Researcher: The target is a CheW-like domain-containing protein from Polyangium: MSVRSQERDKPGDGAPLPESAIAAVRHVAELRHAFDASFAAPPRHAEQSGELVLAIRAGGQGYAIRLSDIDGVHECRRVVPLPGSPPGLLGITGIRGRLFAVHALGSLLGLPMWTETPRWLLIAGGDEPVALGVASIEACLEVNPADLLPALSTKDGAGHIREIVTLAGQTRGVLVLESLVALAKQRAGERREEAP

The starting nanobody, numbered sequentially, is: EVQLVESGGGLVQAGGSLRLSCVASGITLEDRNMAWYRQPPGNERDWVATILEDLTIYADSVKGRFTVSRDNAKNTLYLQMNSLEPEDTATYYCWDIRNKIWGQGTLVTVSS

The predicted pose of the binder on its target:
């Protein structure tokens, strides 16, 4: 049974529409709604987006860091040294009204050339964040998750690298920021407990 | 719940300009690392720019032509696109890096 146009073939007032006409009107509305919804739908391939990584240098060495592990990136402006701090704890800095302990990333990684002045601070650690000082930020790159390969040794990067990635022809360790933050906090705690 | 809504897309001639907006709800953009992506018709999504508090980093293909900014009072991220080329034709998305949440996208078509 075909459905006639509502403008031309509407039944008079008080007469019910045939069941097939009601179904057809409902079907057209459903198609229009489905069509409109398809333009508003989120992308089907959200899980296929690559991993954003930050290529950085610390202690003369290149590394990669997942951007999802970083709370923020700030220029390193002014660090107030703390008397008696362990090597690699550079001091404290204020950022937007909060104080952060500043740790040289190269020191946490056990690198001999960690004493360079950091130009950037990477904020990490969630509820109790610290600032990790790095010499430079070279690039932000999207990498295929399949190109994040297991590191050859669990001792790479003093145990803070579990993956490697090749960026612009150079192989870089992917830093485990959670473990570096834990080490930074441990070193800061040892300073307080050892004070006479 | 975090939601991102892009707008400002449309048809523009090559050499023209367009400003996209990404309005956030459920988060405060001031403290967020965000990115812009685009998906050309029939192709995979491409990274466009990353916004980290004091630092913005652009893909080489848009460097010098695109600028990211934000308006904290309106909780809105912007992508100013100048000197548009037909190759910039794509659906543009903003992306919350930590929560891994996409917006719905806004279509930009650049005609020759």
């Amino acid at each position: 049974m075909s459905v006639r146009s509502q403008e031309r073939d509407k039944p008079g007032d008080g007469a019910p529409l045939p069941e097939s006409a009601i179904a057809a009107v409902r079907h057209v509305a459903e198609l229009r709604h489905a069509f409109d919804a398809s333009f508003a739908a989120p992308p089907r391939h959200a899980e296929q987006s690559g991993e954003l990584v930050l290529a950085i240098r610390a202690g003369g060495q290149g590394y990669a860091i997942r951007l999802s592990d970083i709370d923020g990136v700030h220029e390193c402006r002014r660090v107030v040294p703390l008397p008696g701090s362990p090597p690699g704890l550079l001091g404290i800095t204020g950022i937007r009204g909060r104080l952060f302990a500043v740790h040289a990333l190269g020191s946490l990684l056990g690198l001999p050339m960690w004493t360079e002045t950091p130009r950037w601070l990477l904020i990490a650690g969630g509820d109790e964040p610290v600032a990790l000082g790095v010499a430079s930020i070279e690039a932000c790159l999207e990498v295929n998750p399949a190109d994040l390969l297991p590191a050859l040794s669990t001792k790479d990067g003093a145990g803070h690298i579990r993956e490697i990635v090749t960026l612009a022809g150079q192989t870089r360790g992917v830093l485990v920021l959670e473990s570096l933050v834990a080490l930074a906090k441990q070193r800061a705690g040892e300073r307080r407990e050892e004070a006479p | 719940e975090v939601q991102l809504v892009e707008s400002g897309g449309g048809l523009v001639q090559a050499g023209g300009s367009l400003r996209l907006s990404c309005v956030a709800s459920g988060i405060t953009l001031e403290d967020r690392n965000m990115a812009w992506y685009r998906q050309p018709p029939g192709n995979e999504r491409d990274w466009v720019a990353t916004i980290l508090e004091d630092l913005t980093i652009y893909a080489d293909s848009v460097k010098g032509r695109f600028t990211v900014s934000r308006d904290n009072a309106k909780n809105t991220l912007y992508l100013q696109m100048n000197s548009l080329e037909p190759e910039d034709t794509a659906t543009y998305y903003c992306w919350d890096i930590r929560n891994k949440i996409w917006g719905q996208g806004t279509l930009v078509t650049v005609s020759s």

Where does it sit?

Modeller: On a target surface where hydrophobic Leu52, Leu67, Trp120, Ile137 and Cys140 lie alongside the stretch from Ser68 to Glu75 and the loop residue Arg96. Every structure and binding outcome here is a computer prediction, not a measurement.

Researcher: Does changing the binder's glutamate 30 to proline and aspartate 54 to leucine improve affinity?

Modeller: No, predicted affinity drops sharply, and the mutant cannot be placed reliably. Glu30 had a salt bridge with target Arg96, and Asp54 hydrogen bonds with target Val73, His74 and Glu75. Neither new side chain offers such polar contacts.

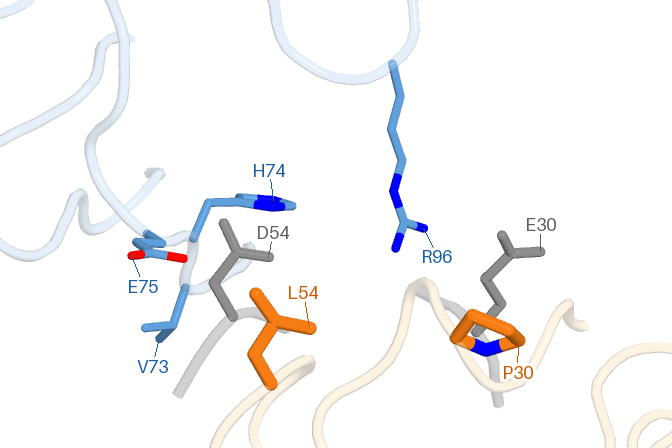
Glutamate 30 to proline and aspartate 54 to leucine near Val73, His74, Glu75 and Arg96, with old side chains gray, new ones orange and target residues blue. Here and below, any dashes link polar atoms that lie close in one sampled model; only those that persist from model to model count as bonds in the text.

Researcher: Would leucine 52 to lysine with glutamate 53 to aspartate raise or lower binding?

Modeller: Lower it greatly, most likely, with a different pose. Of the leucine's target partners, Leu54, Leu67 and Val73, lysine keeps only Leu67. The shorter aspartate loses target His74 and Arg96.

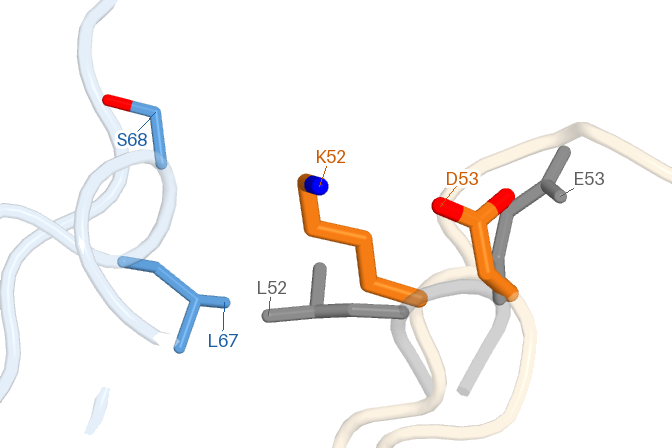
Leucine 52 to lysine and glutamate 53 to aspartate near target Leu67 and Ser68, with the old binder overlaid on the new pose.

Researcher: Does the mutant with asparagine 33 to serine and isoleucine 97 to leucine gain or lose affinity?

Modeller: It loses heavily in the prediction, with no dependable pose. Asn33 hydrogen-bonded to target Ile70's backbone, and Ile97 rested against target Leu52, Leu67 and Ser68. Reach or shape could be responsible.

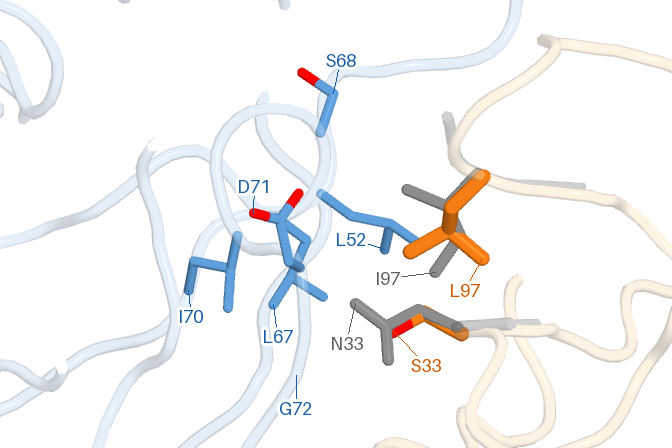
Asparagine 33 to serine and isoleucine 97 to leucine, overlaid on the earlier pose near target Leu52, Leu67 and Ile70.

Researcher: Do glutamate 53 to glycine and isoleucine 57 to proline improve affinity?

Modeller: Yes, predicted affinity improves, making this the running best. Glycine only grazes target Val73 and His74, while proline keeps target Cys140. In the shifted pose, binder Asp31 replaces Glu53 as a partner for target Arg96, and binder Trp47 gains a backbone hydrogen bond to target Glu142. These may outweigh some lost packing.

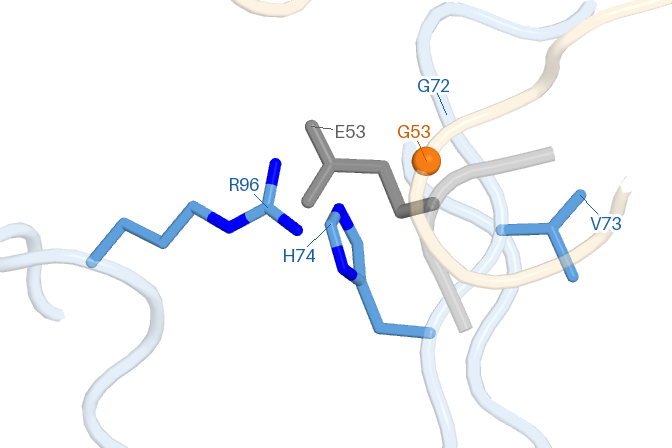
Glutamate 53 to glycine near target Val73, His74 and Arg96.

Researcher: Would asparagine 33 to histidine with glycine 53 to arginine raise or lower binding?

Modeller: Lower it greatly, most likely; no trustworthy pose emerges. Histidine may disrupt the bond to target Ile70, and arginine may crowd target His74 or repel Arg96.

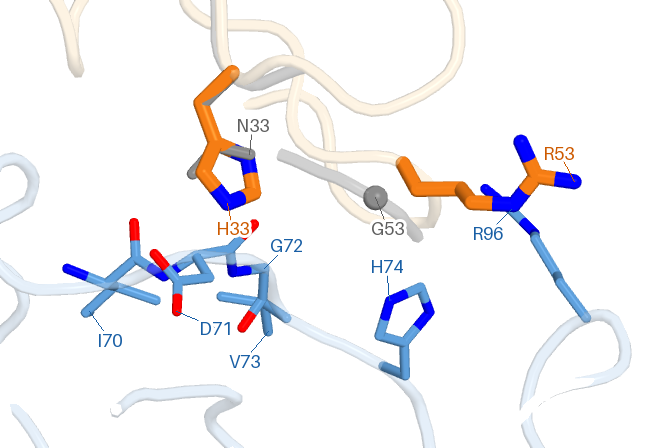
Asparagine 33 to histidine and glycine 53 to arginine, overlaid on the earlier pose near target Ile70, His74 and Arg96.

Researcher: Do asparagine 33 to isoleucine and arginine 98 to lysine gain or lose affinity?

Modeller: They gain predicted affinity and join the running best. Isoleucine trades a hydrogen bond for packing against target Ile70 and Asp71. Lysine keeps the salt bridge to Asp71 and adds hydrogen bonds to the Ser68 and Ile70 backbones. Either could drive the gain, despite binder Trp47 losing its hydrogen bond.

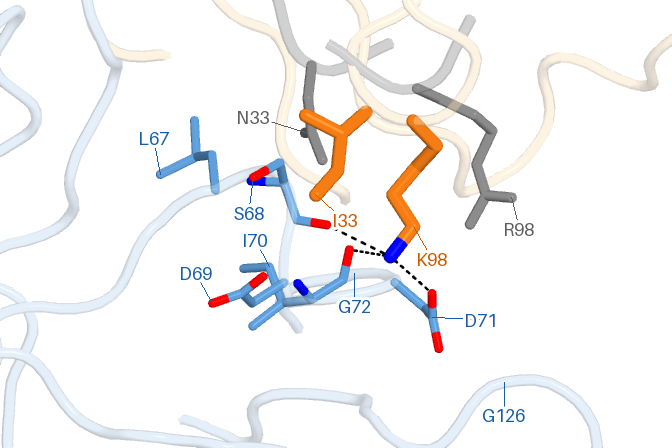
Asparagine 33 to isoleucine and arginine 98 to lysine near target Ser68, Ile70 and Asp71.

Researcher: Do aspartate 31 to glycine and asparagine 99 to aspartate improve affinity?

Modeller: No, predicted affinity is steady, so neither is kept. Glycine gives up the salt bridge to target Arg96, and position 99 has no stable contact either way. Binder Trp47 regains its bond to target Glu142, perhaps compensating.

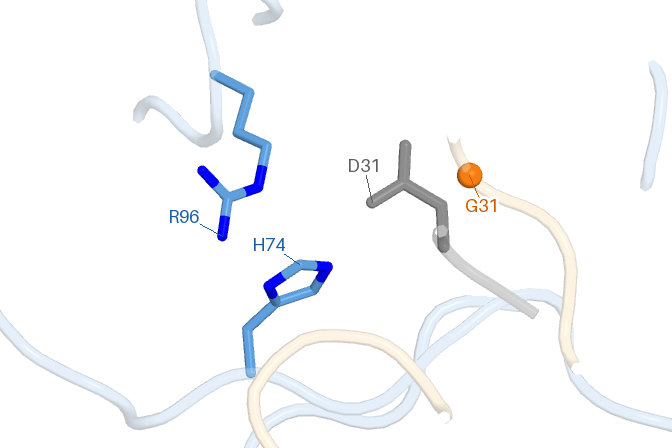
Aspartate 31 to glycine near target His74 and Arg96.

Researcher: Would glycine 53 to valine with leucine 55 to valine raise or lower binding?

Modeller: Lower it greatly, most likely. Val53 meets target His74, but Val55 holds only Trp120 where leucine also reached Ile137. Packing gained elsewhere apparently cannot compensate.

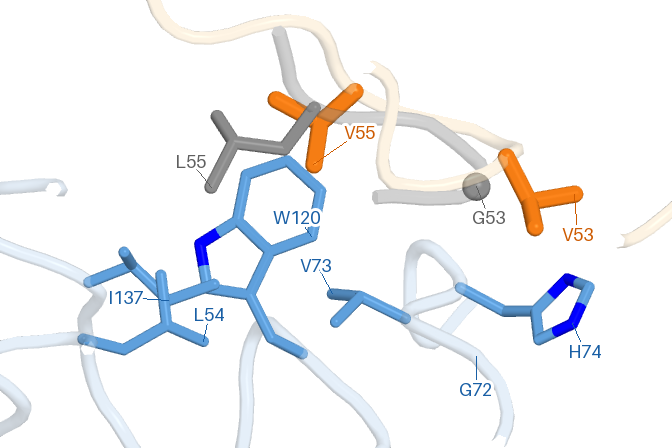
Glycine 53 to valine and leucine 55 to valine near target His74, Trp120 and Ile137.

Researcher: Do leucine 52 to glutamate and proline 57 to glutamate gain or lose affinity?

Modeller: They lose much predicted affinity, leaving the placement uncertain. The old residues met target Leu67, Val73 and Cys140, and burying charges against those greasy side chains is probably costly.

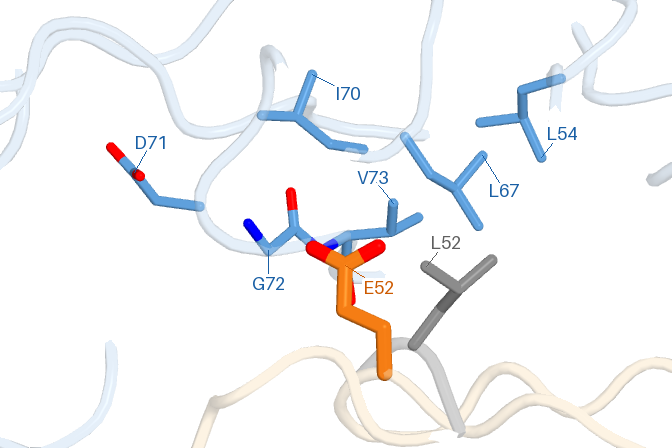
Leucine 52 to glutamate, overlaid on the earlier pose near target Leu54, Leu67 and Val73.

Researcher: Do tryptophan 95 to threonine and lysine 98 to leucine improve affinity?

Modeller: No, predicted affinity drops steeply, without a reliable pose. Leucine cannot make lysine's salt bridge to target Asp71 or its hydrogen bonds. Trp95 had no lasting target contact, though it might support the binder's fold.

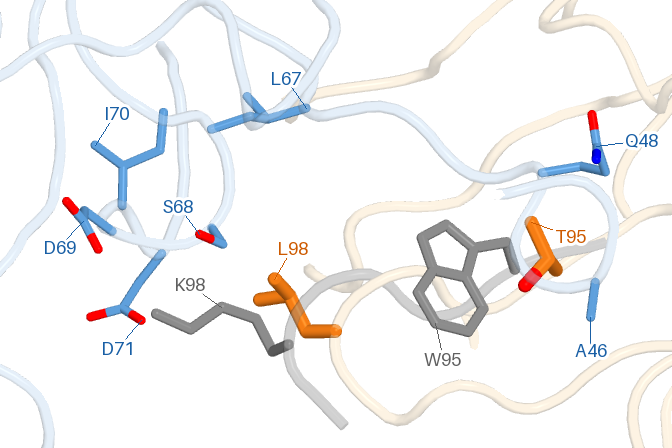
Tryptophan 95 to threonine and lysine 98 to leucine near target Gln48, Ser68, Ile70 and Asp71.

Researcher: Would aspartate 31 to lysine with isoleucine 97 to phenylalanine raise or lower binding?

Modeller: Lower it greatly, most likely. Lysine loses target Arg96, which it may repel. Phenylalanine keeps target Leu67 but swaps Ser68 for Leu52, and binder Lys98 loses its bond to target Ile70, perhaps displaced by the bulkier neighbour.

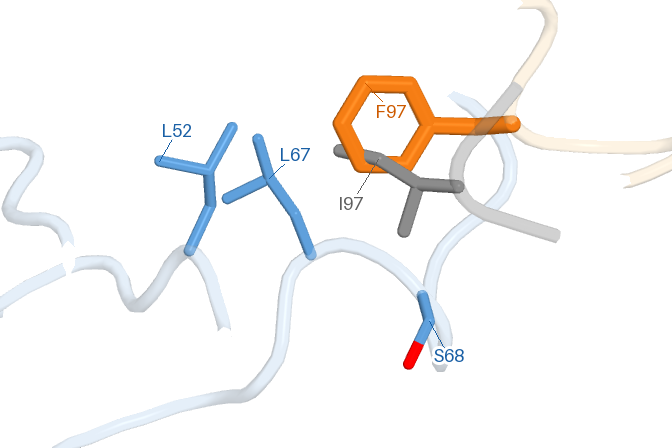
Isoleucine 97 to phenylalanine near target Leu52, Leu67 and Ser68.

Researcher: Do proline 57 to phenylalanine and isoleucine 97 to valine gain or lose affinity?

Modeller: They gain predicted affinity, giving a new running best. Phenylalanine spreads beyond target Cys140 to Ile137 and Ala139, while valine retains Leu67 and Ser68. The broader hydrophobic contact plausibly helps, though the pose also shifts, costing binder Asp54 its backbone bond to target Val73.

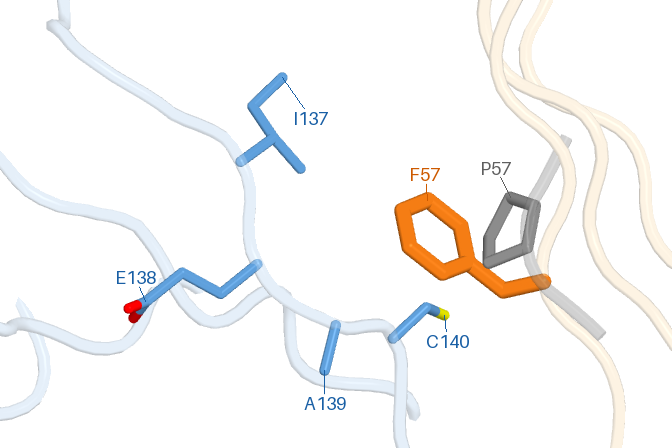
Proline 57 to phenylalanine near target Ile137, Ala139 and Cys140.

Researcher: Do aspartate 31 to glycine and threonine 50 to serine improve affinity?

Modeller: No, predicted affinity is steady, and the running best stands. Glycine loses the salt bridge to target Arg96, and serine only brushes the target's Cys140, which threonine leaned on. Binder Leu52 regains target Leu67, possibly offsetting this.

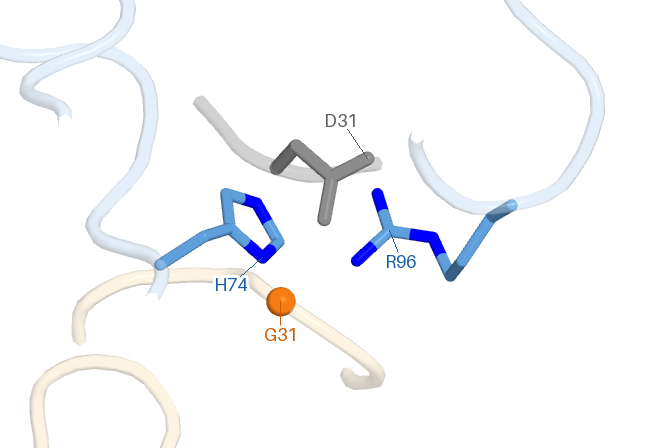
Aspartate 31 to glycine beside target His74 and Arg96.

Researcher: Would glutamate 30 to aspartate with leucine 55 to glycine raise or lower binding?

Modeller: Lower it greatly, most likely. Aspartate seems too short to keep the salt bridge to target Arg96, and glycine abandons target Trp120 and Ile137.

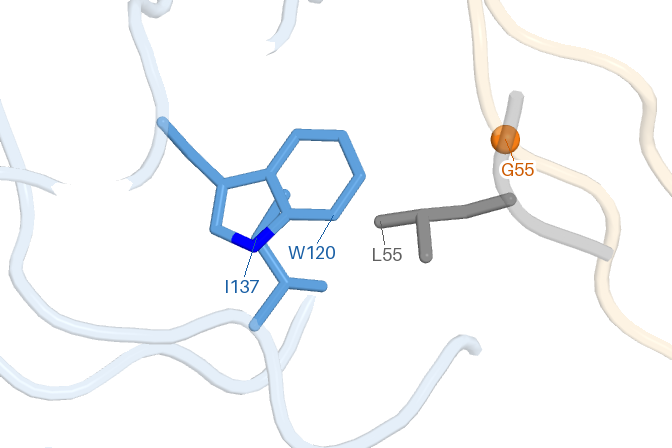
Leucine 55 to glycine near target Trp120 and Ile137.

Researcher: Do leucine 52 to isoleucine and leucine 55 to tyrosine gain or lose affinity?

Modeller: They lose substantially in the prediction. Isoleucine keeps target Val73 but exchanges Leu54 for Leu67 and Gly72. Tyrosine keeps target Trp120 but misses Ile137, as valine and glycine did, suggesting that leucine's shape matters.

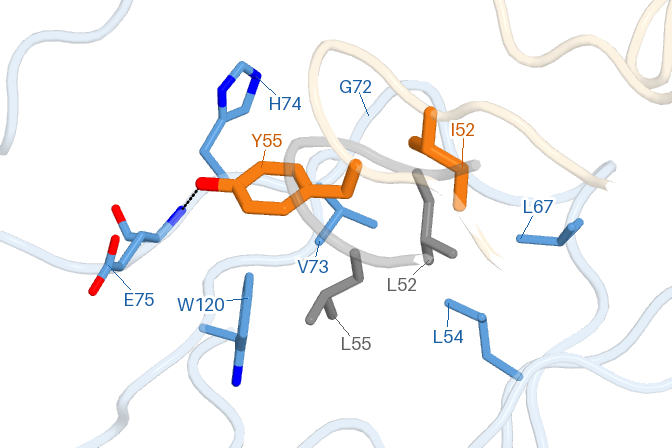
Leucine 52 to isoleucine and leucine 55 to tyrosine near target Leu54, Leu67, Val73 and Trp120.

Researcher: Which design is best overall?

Modeller: The one carrying Ile33, Gly53, Phe57, Val97 and Lys98, predicted to bind far better than the start: EVQLVESGGGLVQAGGSLRLSCVASGITLEDRIMAWYRQPPGNERDWVATILGDLTFYADSVKGRFTVSRDNAKNTLYLQMNSLEPEDTATYYCWDVKNKIWGQGTLVTVSS

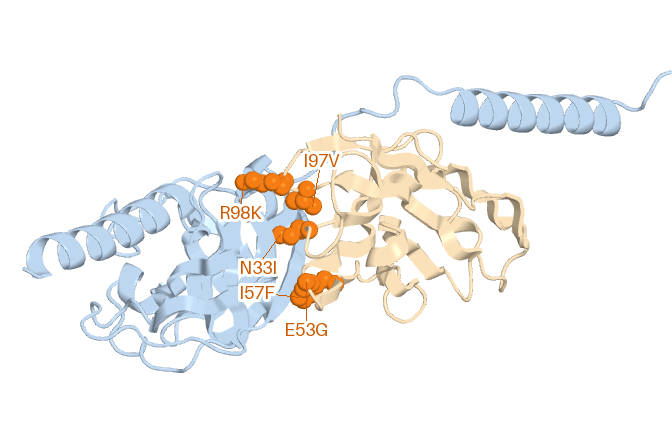
The final complex, target pale blue and binder pale orange, with changed side chains as orange spheres.

Researcher: What does this target want from a binder?

Modeller: Substitutions come in pairs, so individual roles are inferred. The predictions favor hydrophobic coverage: binder Leu52 against target Leu54 and Val73, Leu55 spanning Trp120 and Ile137, Phe57 over Ile137, Ala139 and Cys140, and Ile33 and Val97 around Leu67. They also favor binder Lys98 facing target Asp71, Glu30 reaching target Arg96, and glycine at 53. Binder Asp31 appears dispensable. They disfavor charges at binder positions 52 and 57, positive residues near target Arg96, leucine or phenylalanine at 97, and replacements at 55 that lose target Ile137.